The target is an alpha/beta-hydrolase family hydrolase from Bosea, and the sequence used here may represent a single domain of it. Its binding site is largely helical, with some adjoining loop residues.

Target sequence: MKLRRISKRTVKPDRWAAFDSLSQPVRQALAHAAHPLDPLKLISAGSVDDALRRIARLDAAARRRVDRSE

Starting minibinder, 88 residues: GEARRRELIRQLAALFRRMRVLALRYRARIASQGKSSPRGDELEDRGYQGKAQLYKLASTPSATLAEFEELLAASRETFREFAAFLAQ

In silico complex, binder last:
Amino acid sequence: MKLRRISKRTVKPDRWAAFDSLSQPVRQALAHAAHPLDPLKLISAGSVDDALRRIARLDAAARRRVDRSE
Amino acid sequence: GEARRRELIRQLAALFRRMRVLALRYRARIASQGKSSPRGDELEDRGYQGKAQLYKLASTPSATLAEFEELLAASRETFREFAAFLAQ
């Protein structure tokens, strides 16, 4: 029988579209983050300020992960 | 100079617009086949990370022409490999 439903795990999210959908201040902050952050985690932010705070938190979490692996 | 920097940014932006077309074709293949491939995922990621790097360099006053030229060369290579992958 035909597959009527594709699981979410077989379709990769579009980071390209997510990045382009962000406002200029958010795109610039993301580009200058210390770690490569996923723009898909920013598209749900309700404001520029929320997105900037989220970038700071994600960057800090990434730093802690790097520190633990050393 | 400044004219060369603007030209490199323009060329990179155009290249990443073309690269996104390849990424969209790859995503369509995933949807059709119901699965991804490690090679396709690697190439899509290299393309995306190159775009993010362009935004970083373009907003960094101290970024050198050599850095832009290196990104252009690497991104052209990624484009060629991605196009070849999709042709299979």
């Amino acid at each position: 029988m035909k597959l009527r439903r594709i699981s979410k795990r077989t379709v990769k999210p579009d980071r390209w579209a997510a990045f382009d959908s962000l406002s200029q201040p958010v795109r610039q902050a993301l580009a200058h983050a210390a770690h490569p952050l996923d723009p898909l985690k920013l598209i749900s932010a309700g404001s520029v300020d929320d997105a900037l705070r989220r970038i700071a938190r994600l960057d800090a979490a990434a730093r802690r992960r790097v520190d633990r692996s050393e | 100079g400044e004219a060369r920097r603007r030209e490199l940014i323009r060329q990179l932006a155009a290249l990443f617009r073309r690269m996104r077309v390849l990424a969209l074709r790859y995503r369509a293949r995933i949807a059709s086949q119901g699965k991804s491939s490690p090679r396709g995922d690697e190439l899509e990621d290299r393309g995306y990370q190159g775009k993010a790097q362009l935004y970083k360099l373009a907003s960094t006053p101290s970024a050198t022409l050599a850095e832009f030229e290196e990104l252009l060369a690497a991104s052209r290579e990624t484009f060629r490999e991605f196009a070849a992958f999709l042709a299979q």

Initially, binder helix 1 lies against target Lys12, Asp14 and Trp16, while helix 2 runs from target Arg15 and Trp16 past Phe19 to Ala31 and His32. All structures and effects on binding are computed rather than measured, with each outcome reflecting how a structure prediction model rates the interface. Each design is made from, and compared with, the best sequence so far, called the parent.

## Design 1: Ser59Asn

Binder Ser59, on helix 2, contacts target Gln28 and hydrogen bonds to target His32. Replacing it with asparagine leaves predicted binding about the same, and the parent is kept. Asn59 retains only the Gln28 contact, while binder Thr60 takes over the bond to His32, which may offset the loss.

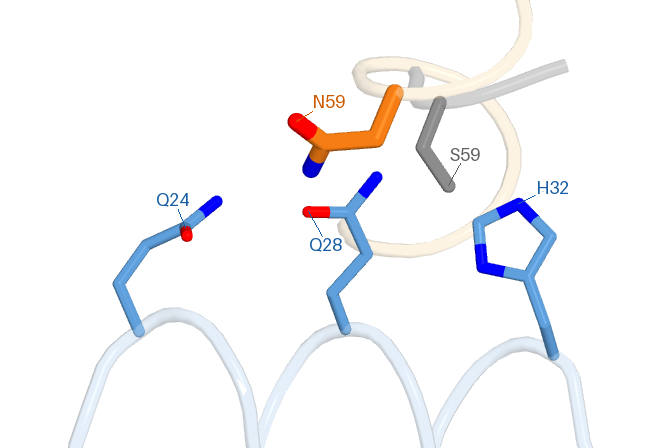
Ser59Asn near target Gln28 and His32, with the old side chain in gray, the new one in orange and target residues in blue. The close-ups each come from a single predicted structure, whose polar contacts are dashed; only those that persist from model to model count as bonds in the text.

## Design 2: Arg27Tyr

Tyrosine replaces binder Arg27, a helix 1 residue that hydrogen bonds to the backbone of target Lys12 and rests against target Asp14. The substitution is predicted to boost binding greatly, and this design becomes the parent. Tyr27 lies against Lys12 and hydrogen bonds to target Trp16, while binder Ile30 gains contacts with target Thr10 and Lys12. The rigid ring probably helps seat helix 1 along this target loop.

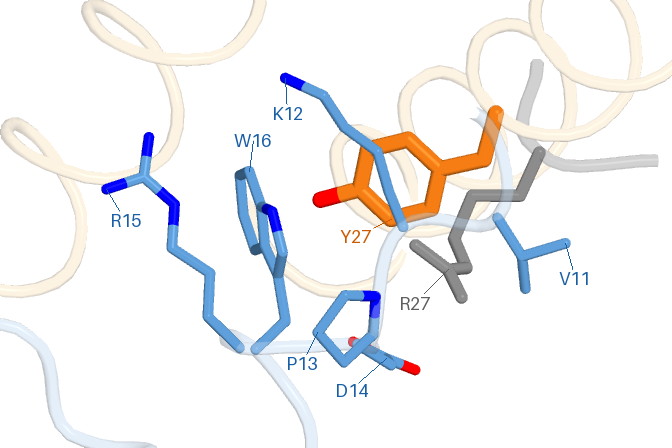
Arg27Tyr beside target residues Val11 through Trp16.

## Design 3: Phe16Met and Ser59His

Binder Phe16, which only grazes target Trp16 from helix 1, becomes methionine, and Ser59, the partner of target Gln28 and His32, becomes histidine. The pair is disfavored by the calculation and is dropped. Met16 remains peripheral, and His59 keeps the Gln28 contact while the His32 bond again passes to binder Thr60. Binder Tyr55 gains interactions with target Arg27 and Gln28, but Lys51 loses target Phe19. Neither substitution can be singled out as the cause.

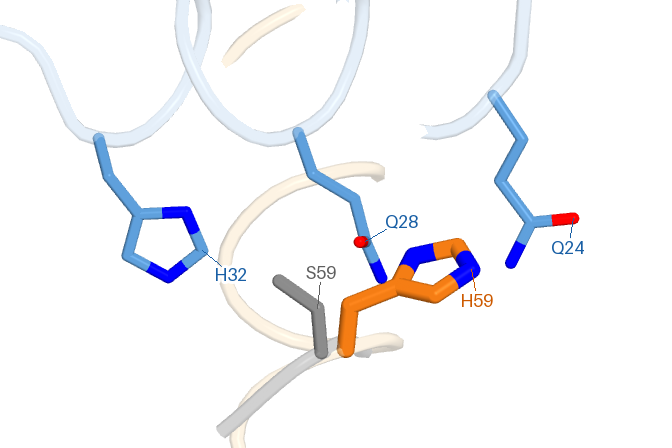
Ser59His with target Gln24, Gln28 and His32.

## Design 4: Glu44Tyr and Thr60His

On binder helix 2, Glu44 forms a salt bridge with target Arg15 and a hydrogen bond with target Trp16, while binder loop residue Thr60 brushes target His32. Changing them to tyrosine and histidine, respectively, is predicted to diminish binding sharply, so the parent stands.

Tyr44 hydrogen bonds to target Asp14 and the backbone of Arg15 and Trp16, and His60 makes no persistent contact. The salt bridge is gone, and binder Tyr27 shifts its bond from Trp16 to the backbone of target Pro13. The new bonds may be a poor exchange for the charge pair, although His60 could also contribute.

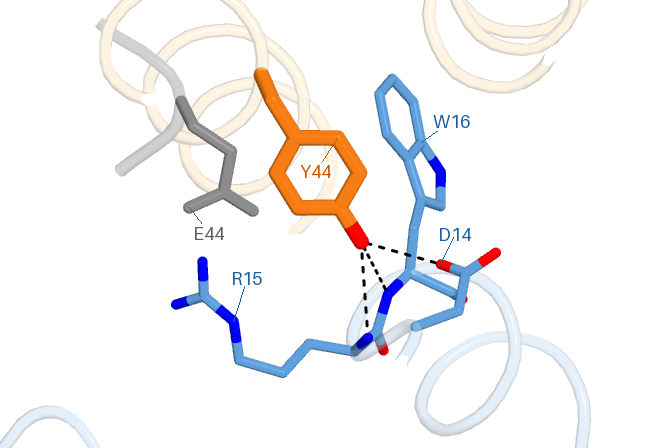
Glu44Tyr with target Asp14, Arg15 and Trp16.

## Design 5: Ala13Asp and Ile30Val

Two binder helix 1 residues change: Ala13, with no regular target partner, becomes aspartate, and Ile30, against target Thr10 and Lys12, becomes valine. The calculation is essentially indifferent, and neither is carried forward. Val30 preserves both contacts, and binder Tyr26 now reaches Lys12, suggesting that a smaller branched side chain suffices here.

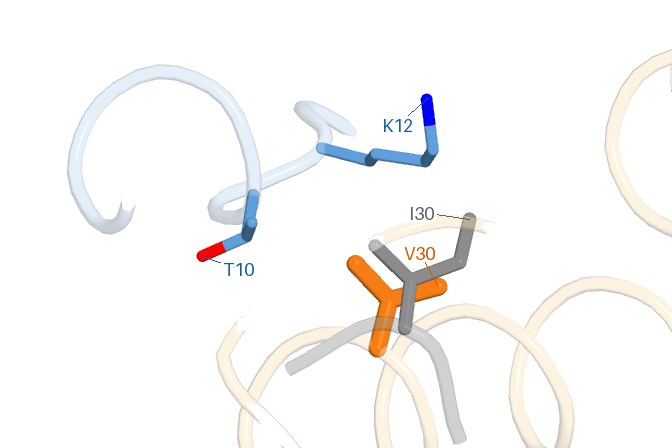
Ile30Val beside target Thr10 and Lys12.

## Design 6: Ser32Arg

Arginine replaces binder Ser32, a helix 1 residue with no lasting target contact. Predicted binding is about unchanged, and the parent remains. The arginine finds no stable partner either, which probably explains why its added length and charge matter little.

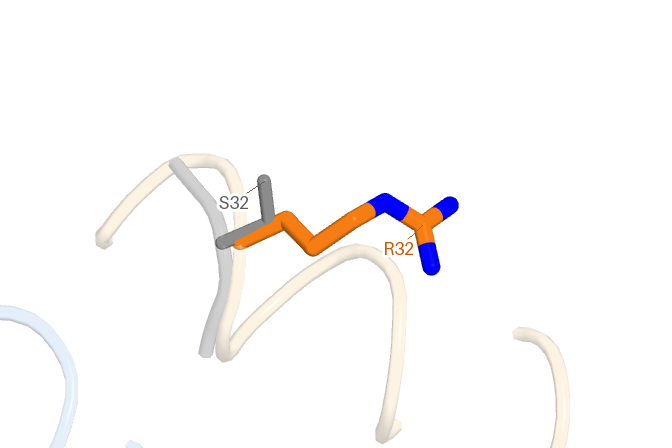
Ser32Arg, with no target residue close enough to be drawn.

## Design 7: Ala23Tyr

Binder Ala23, on helix 1, sits against target Trp16. Tyrosine at this position is strongly disfavored by the calculation and is not retained. Tyr23 still touches Trp16, but binder Tyr27 and Glu44 both lose their hydrogen bonds to it and pick up target Pro13 and Lys12, respectively. A small side chain seems necessary to leave room for the arrangement around the tryptophan.

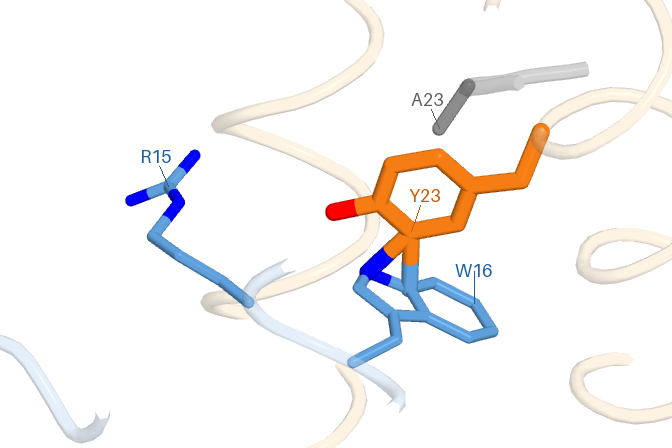
Ala23Tyr with target Arg15 and Trp16.

## Design 8: Glu44Ala

Binder Glu44 is shortened to alanine, removing the carboxylate that engages target Arg15 and Trp16. This is predicted to diminish binding severely, and glutamate stays. The model cannot place the variant reliably, so its contacts cannot be described. As a lone substitution, however, it suggests that the glutamate's polar interactions help anchor helix 2.

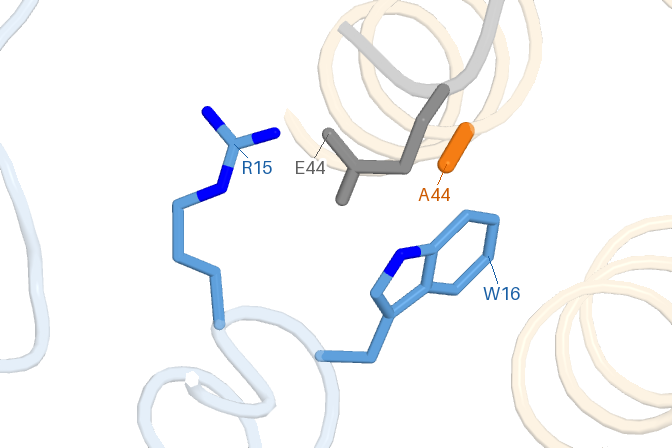
Glu44Ala with target Arg15 and Trp16.

## Design 9: Tyr48Glu

Glutamate replaces binder Tyr48, whose ring projects from helix 2 among target Arg15, Trp16, Phe19 and Pro39. The calculation disfavors it by a wide margin, leaving the parent in place. No dependable binding geometry emerges. The likely cost is the exchange of a broad aromatic surface for a charge in a mostly nonpolar patch, even with Arg15 nearby.

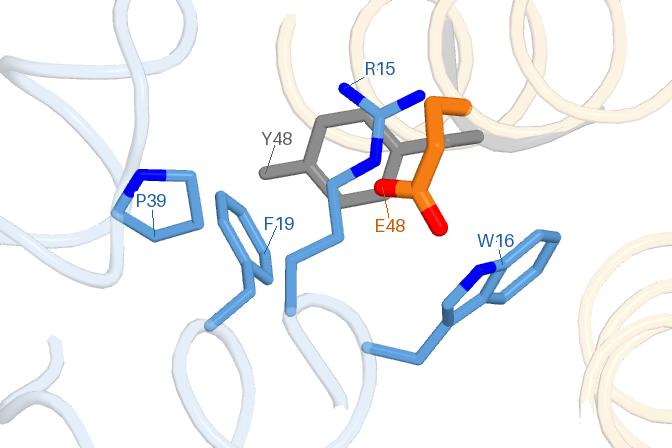
Tyr48Glu laid onto the parent's pose, with target Arg15, Trp16, Phe19 and Pro39.

## Design 10: Ala23Tyr and Asp41Tyr

Tyrosines replace binder Ala23, against target Trp16, and Asp41, a helix 2 residue that forms a salt bridge with target Lys12. Together they are predicted to diminish binding greatly, and both are discarded. Tyr23 contacts target Asp14 and Trp16, while Tyr41 has no stable partner. Binder Tyr27 loses its bond to Trp16, and Ile30 leaves the target loop. Crowding at position 23 could account for this, as in design 7, so the cost of losing the salt bridge is unresolved.

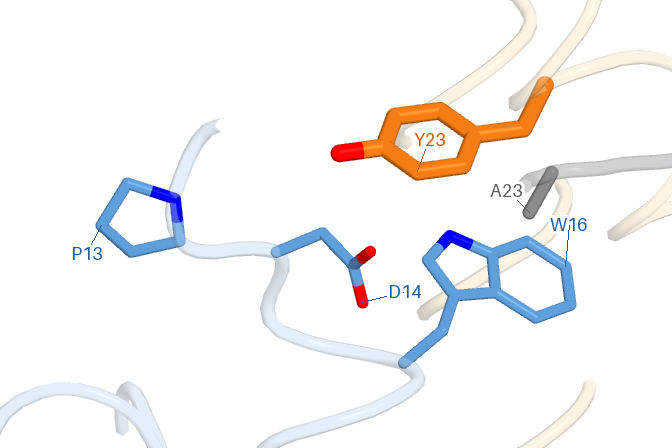
Ala23Tyr with target Pro13, Asp14 and Trp16.

## Design 11: Tyr55Glu

Binder Tyr55, on helix 2, lies against target Phe19 and Arg27. Its replacement by glutamate is favored by the calculation and joins Arg27Tyr in the new parent. Glu55 keeps both contacts, adds target Ala31 and forms a salt bridge with target Arg27. Its methylene groups apparently supply enough nonpolar contact, while the carboxylate complements the arginine's charge.

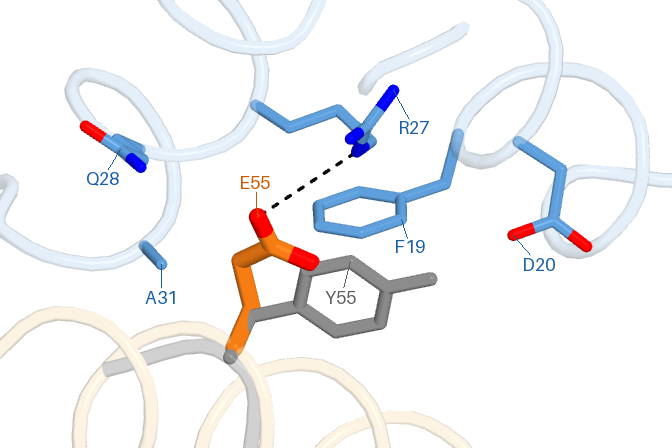
Tyr55Glu with target Phe19, Arg27 and Ala31.

## Design 12: Phe16Val and Glu55Trp

Binder Phe16, which contacts target Trp16 in this parent, becomes valine, and Glu55, the charge partner of target Arg27, becomes tryptophan. The combination is predicted to diminish binding and is set aside. Val16 scarcely reaches Trp16. Trp55 touches target Phe19 and Arg27 but lacks the salt bridge and the contact with target Ala31. This fits a preference for an acid over a ring at position 55, though the smaller residue at 16 may share responsibility.

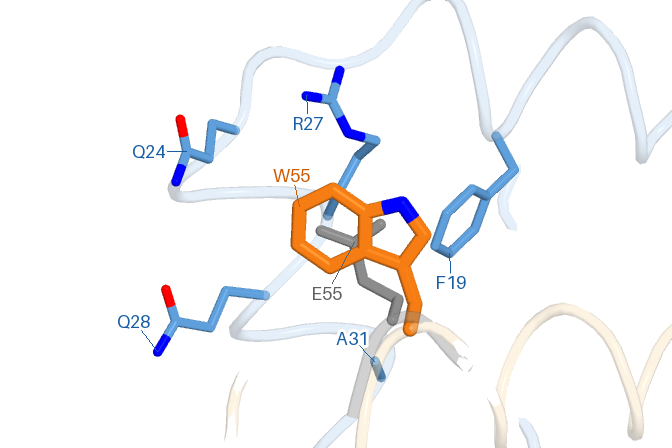
Glu55Trp with target Phe19, Arg27 and Ala31.

## Design 13: Tyr27Arg and Glu44Val

Binder Tyr27 reverts to arginine and Glu44 becomes valine. In the parent, both hydrogen bond to target Trp16, and they also engage target Lys12 and Arg15, respectively. The calculation disfavors this design, and the parent is unchanged.

Binder Arg27 returns to target Asp14 and the Lys12 backbone, while Val44 touches Trp16 without polar bonds. Other contacts rearrange, with binder Ile30 moving from Lys12 to target Val11 and Ser36 bonding to the Lys12 backbone. Designs 2 and 8 suggest that both substitutions carry a cost, but the contacts do not clearly explain why the penalty is milder than for Glu44Ala.

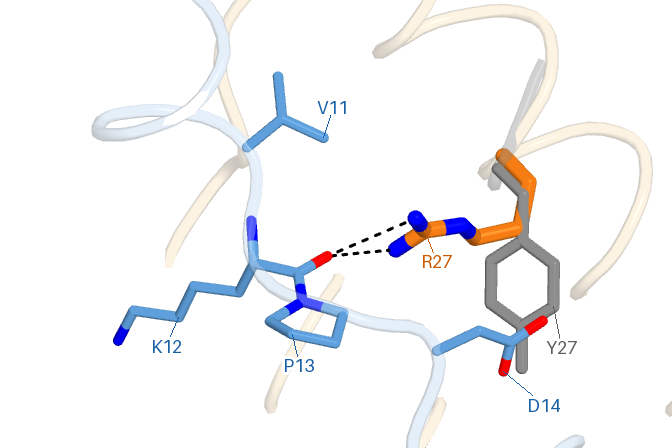
Tyr27Arg with target Val11 through Asp14, the parent binder laid onto the new pose.

## Design 14: Ala52Tyr and Lys56Asn

On binder helix 2, tyrosine replaces Ala52, which just reaches target Ala31, and asparagine replaces Lys56, which lies along target Ala31 and His32. The pair is predicted to diminish binding and is not kept. Tyr52 contacts target Phe19 and Leu30 and bonds to the backbone of target Leu37, while Asn56 bonds to His32 and the Ala31 backbone. Binder Tyr48, however, loses Phe19. The added ring may compete for that surface, although the two substitutions are not tested separately.

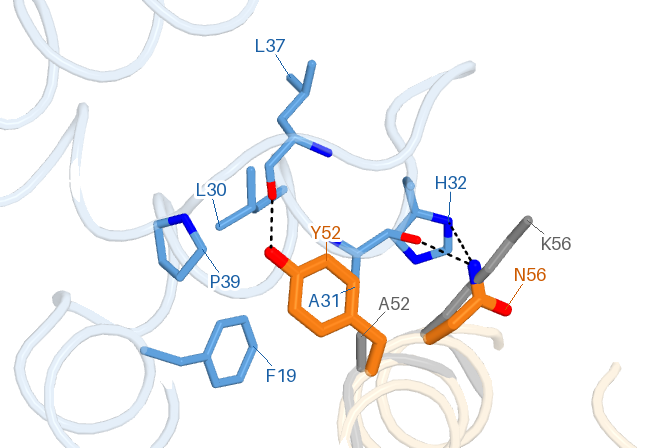
Ala52Tyr and Lys56Asn with target Phe19, Leu30, Ala31, His32 and Leu37.

## Design 15: Arg20Lys

Binder Arg20, on helix 1, pairs with target Asp14 and flanks target Trp16. Lysine in its place is disfavored by the calculation, so arginine is retained. Lys20 still flanks Trp16 but switches its salt bridge to target Asp20. Binder Leu24 loses Asp14, and Tyr27 loses its bond to Trp16. Arginine's reach and shape therefore appear to matter beyond its positive charge.

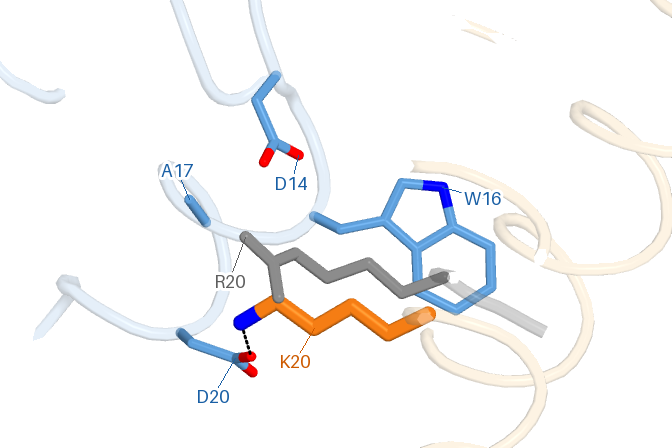
Arg20Lys with target Asp14, Trp16 and Asp20.

## Design 16: Ser59Val

Valine replaces binder Ser59, which touches target Gln28 and hydrogen bonds to target His32. The substitution is predicted to diminish binding steeply and is dropped. Val59 keeps the Gln28 contact, but its side chain cannot hydrogen bond, and binder Thr60 does not step in as it does with asparagine or histidine. Leaving His32 without that partner is a plausible cause, perhaps compounded by valine's branching within a helix.

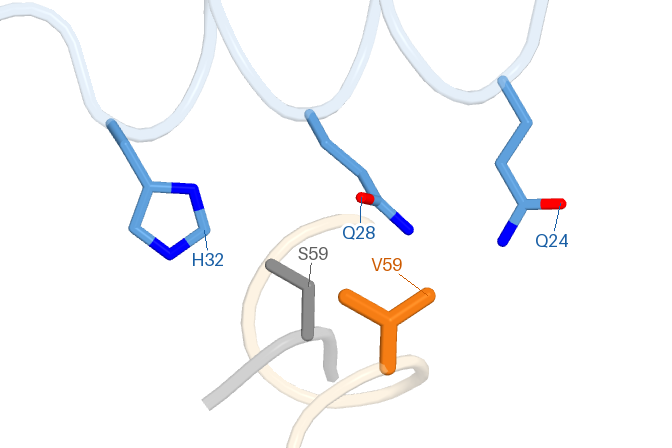
Ser59Val with target Gln24, Gln28 and His32.

## Design 17: Leu24Met

Binder Leu24, which meets target Asp14 from helix 1, becomes methionine. The calculation shows no clear preference, and leucine stays. Met24 makes the same contact, as might be expected from a similarly sized nonpolar residue. Binder Tyr27 loses its hydrogen bond to target Trp16, suggesting that this bond alone does not explain the tyrosine's value.

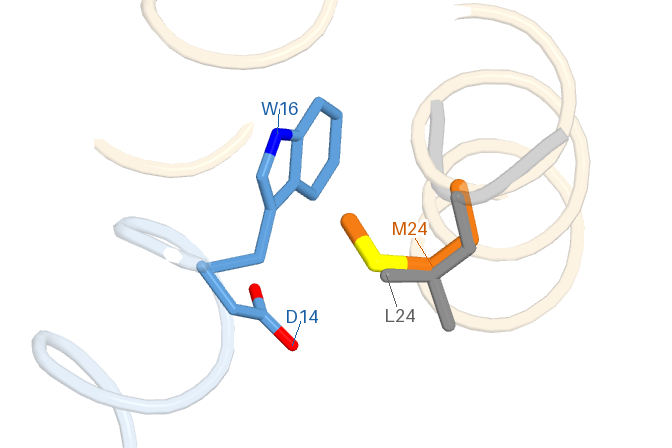
Leu24Met with target Asp14 and Trp16.

## Design 18: Tyr48Phe and Ala52Val

Binder Tyr48, set among target Arg15, Trp16, Phe19 and Pro39, becomes phenylalanine, and Ala52, at the edge of target Ala31, becomes valine. The pair is predicted to boost binding, and this design becomes the parent. Phe48 preserves the ring's contacts, so the hydroxyl appears dispensable. Val52 settles against Phe19 and Ala31, plausibly filling space without displacing the ring at 48. How the gain divides between the two is unknown.

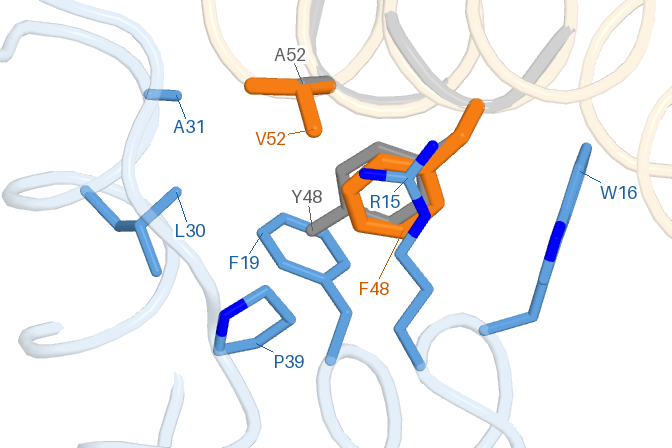
Tyr48Phe and Ala52Val with target Arg15, Trp16, Phe19, Ala31 and Pro39.

## Design 19: Ser32Lys

Lysine replaces binder Ser32, which in this parent makes glancing contact with target Arg4. Predicted binding holds about level, and the substitution is not adopted. Lys32 only skims target Ile6, consistent with a position at the margin of the interface.

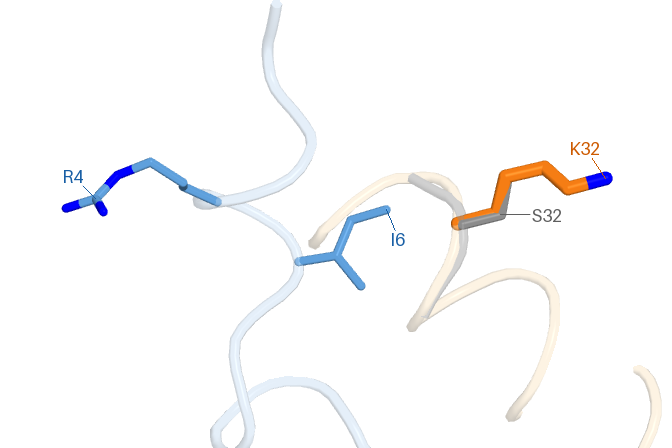
Ser32Lys near target Arg4 and Ile6.

## Final design and target preferences

Design 18 ranks best overall and is strongly favored by the calculation over the starting minibinder. It carries Arg27Tyr, Tyr48Phe, Ala52Val and Tyr55Glu, and its interface is predicted with confidence.

Final sequence: GEARRRELIRQLAALFRRMRVLALRYYARIASQGKSSPRGDELEDRGFQGKVQLEKLASTPSATLAEFEELLAASRETFREFAAFLAQ

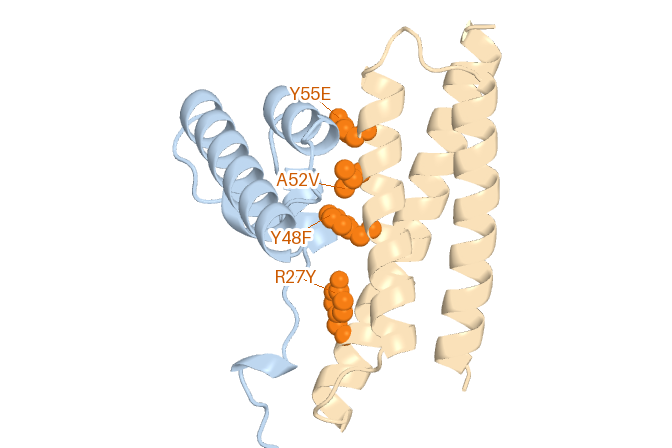
The final complex, with the target in pale blue, the binder in pale orange and side chains that differ from the start as orange spheres.

The predictions favor a binder that closely surrounds target Trp16 and Phe19. An aromatic ring at binder position 48 spans both, with a small residue at 23 and, alongside Phe48, a modest nonpolar one at 52. Tyrosine at 27 and a branched nonpolar residue at 30 cover the target loop around Lys12. Binder Met19, Asp45 and Lys51 also line the interface, but their preferences are untested.

Around this core, the calculation favors specific polar partners: binder Glu44 for target Arg15 and Trp16, Glu55 for target Arg27, Arg20 for target Asp14, and Ser59 for target His32. Conservative changes at binder positions 24 and 30 are tolerated, as are asparagine at 59 and basic residues at 32. The predictions argue against bulk at 23, an acid at 48, loss of the acid at 44, lysine at 20 and valine at 59, and less certainly against a large ring at 52.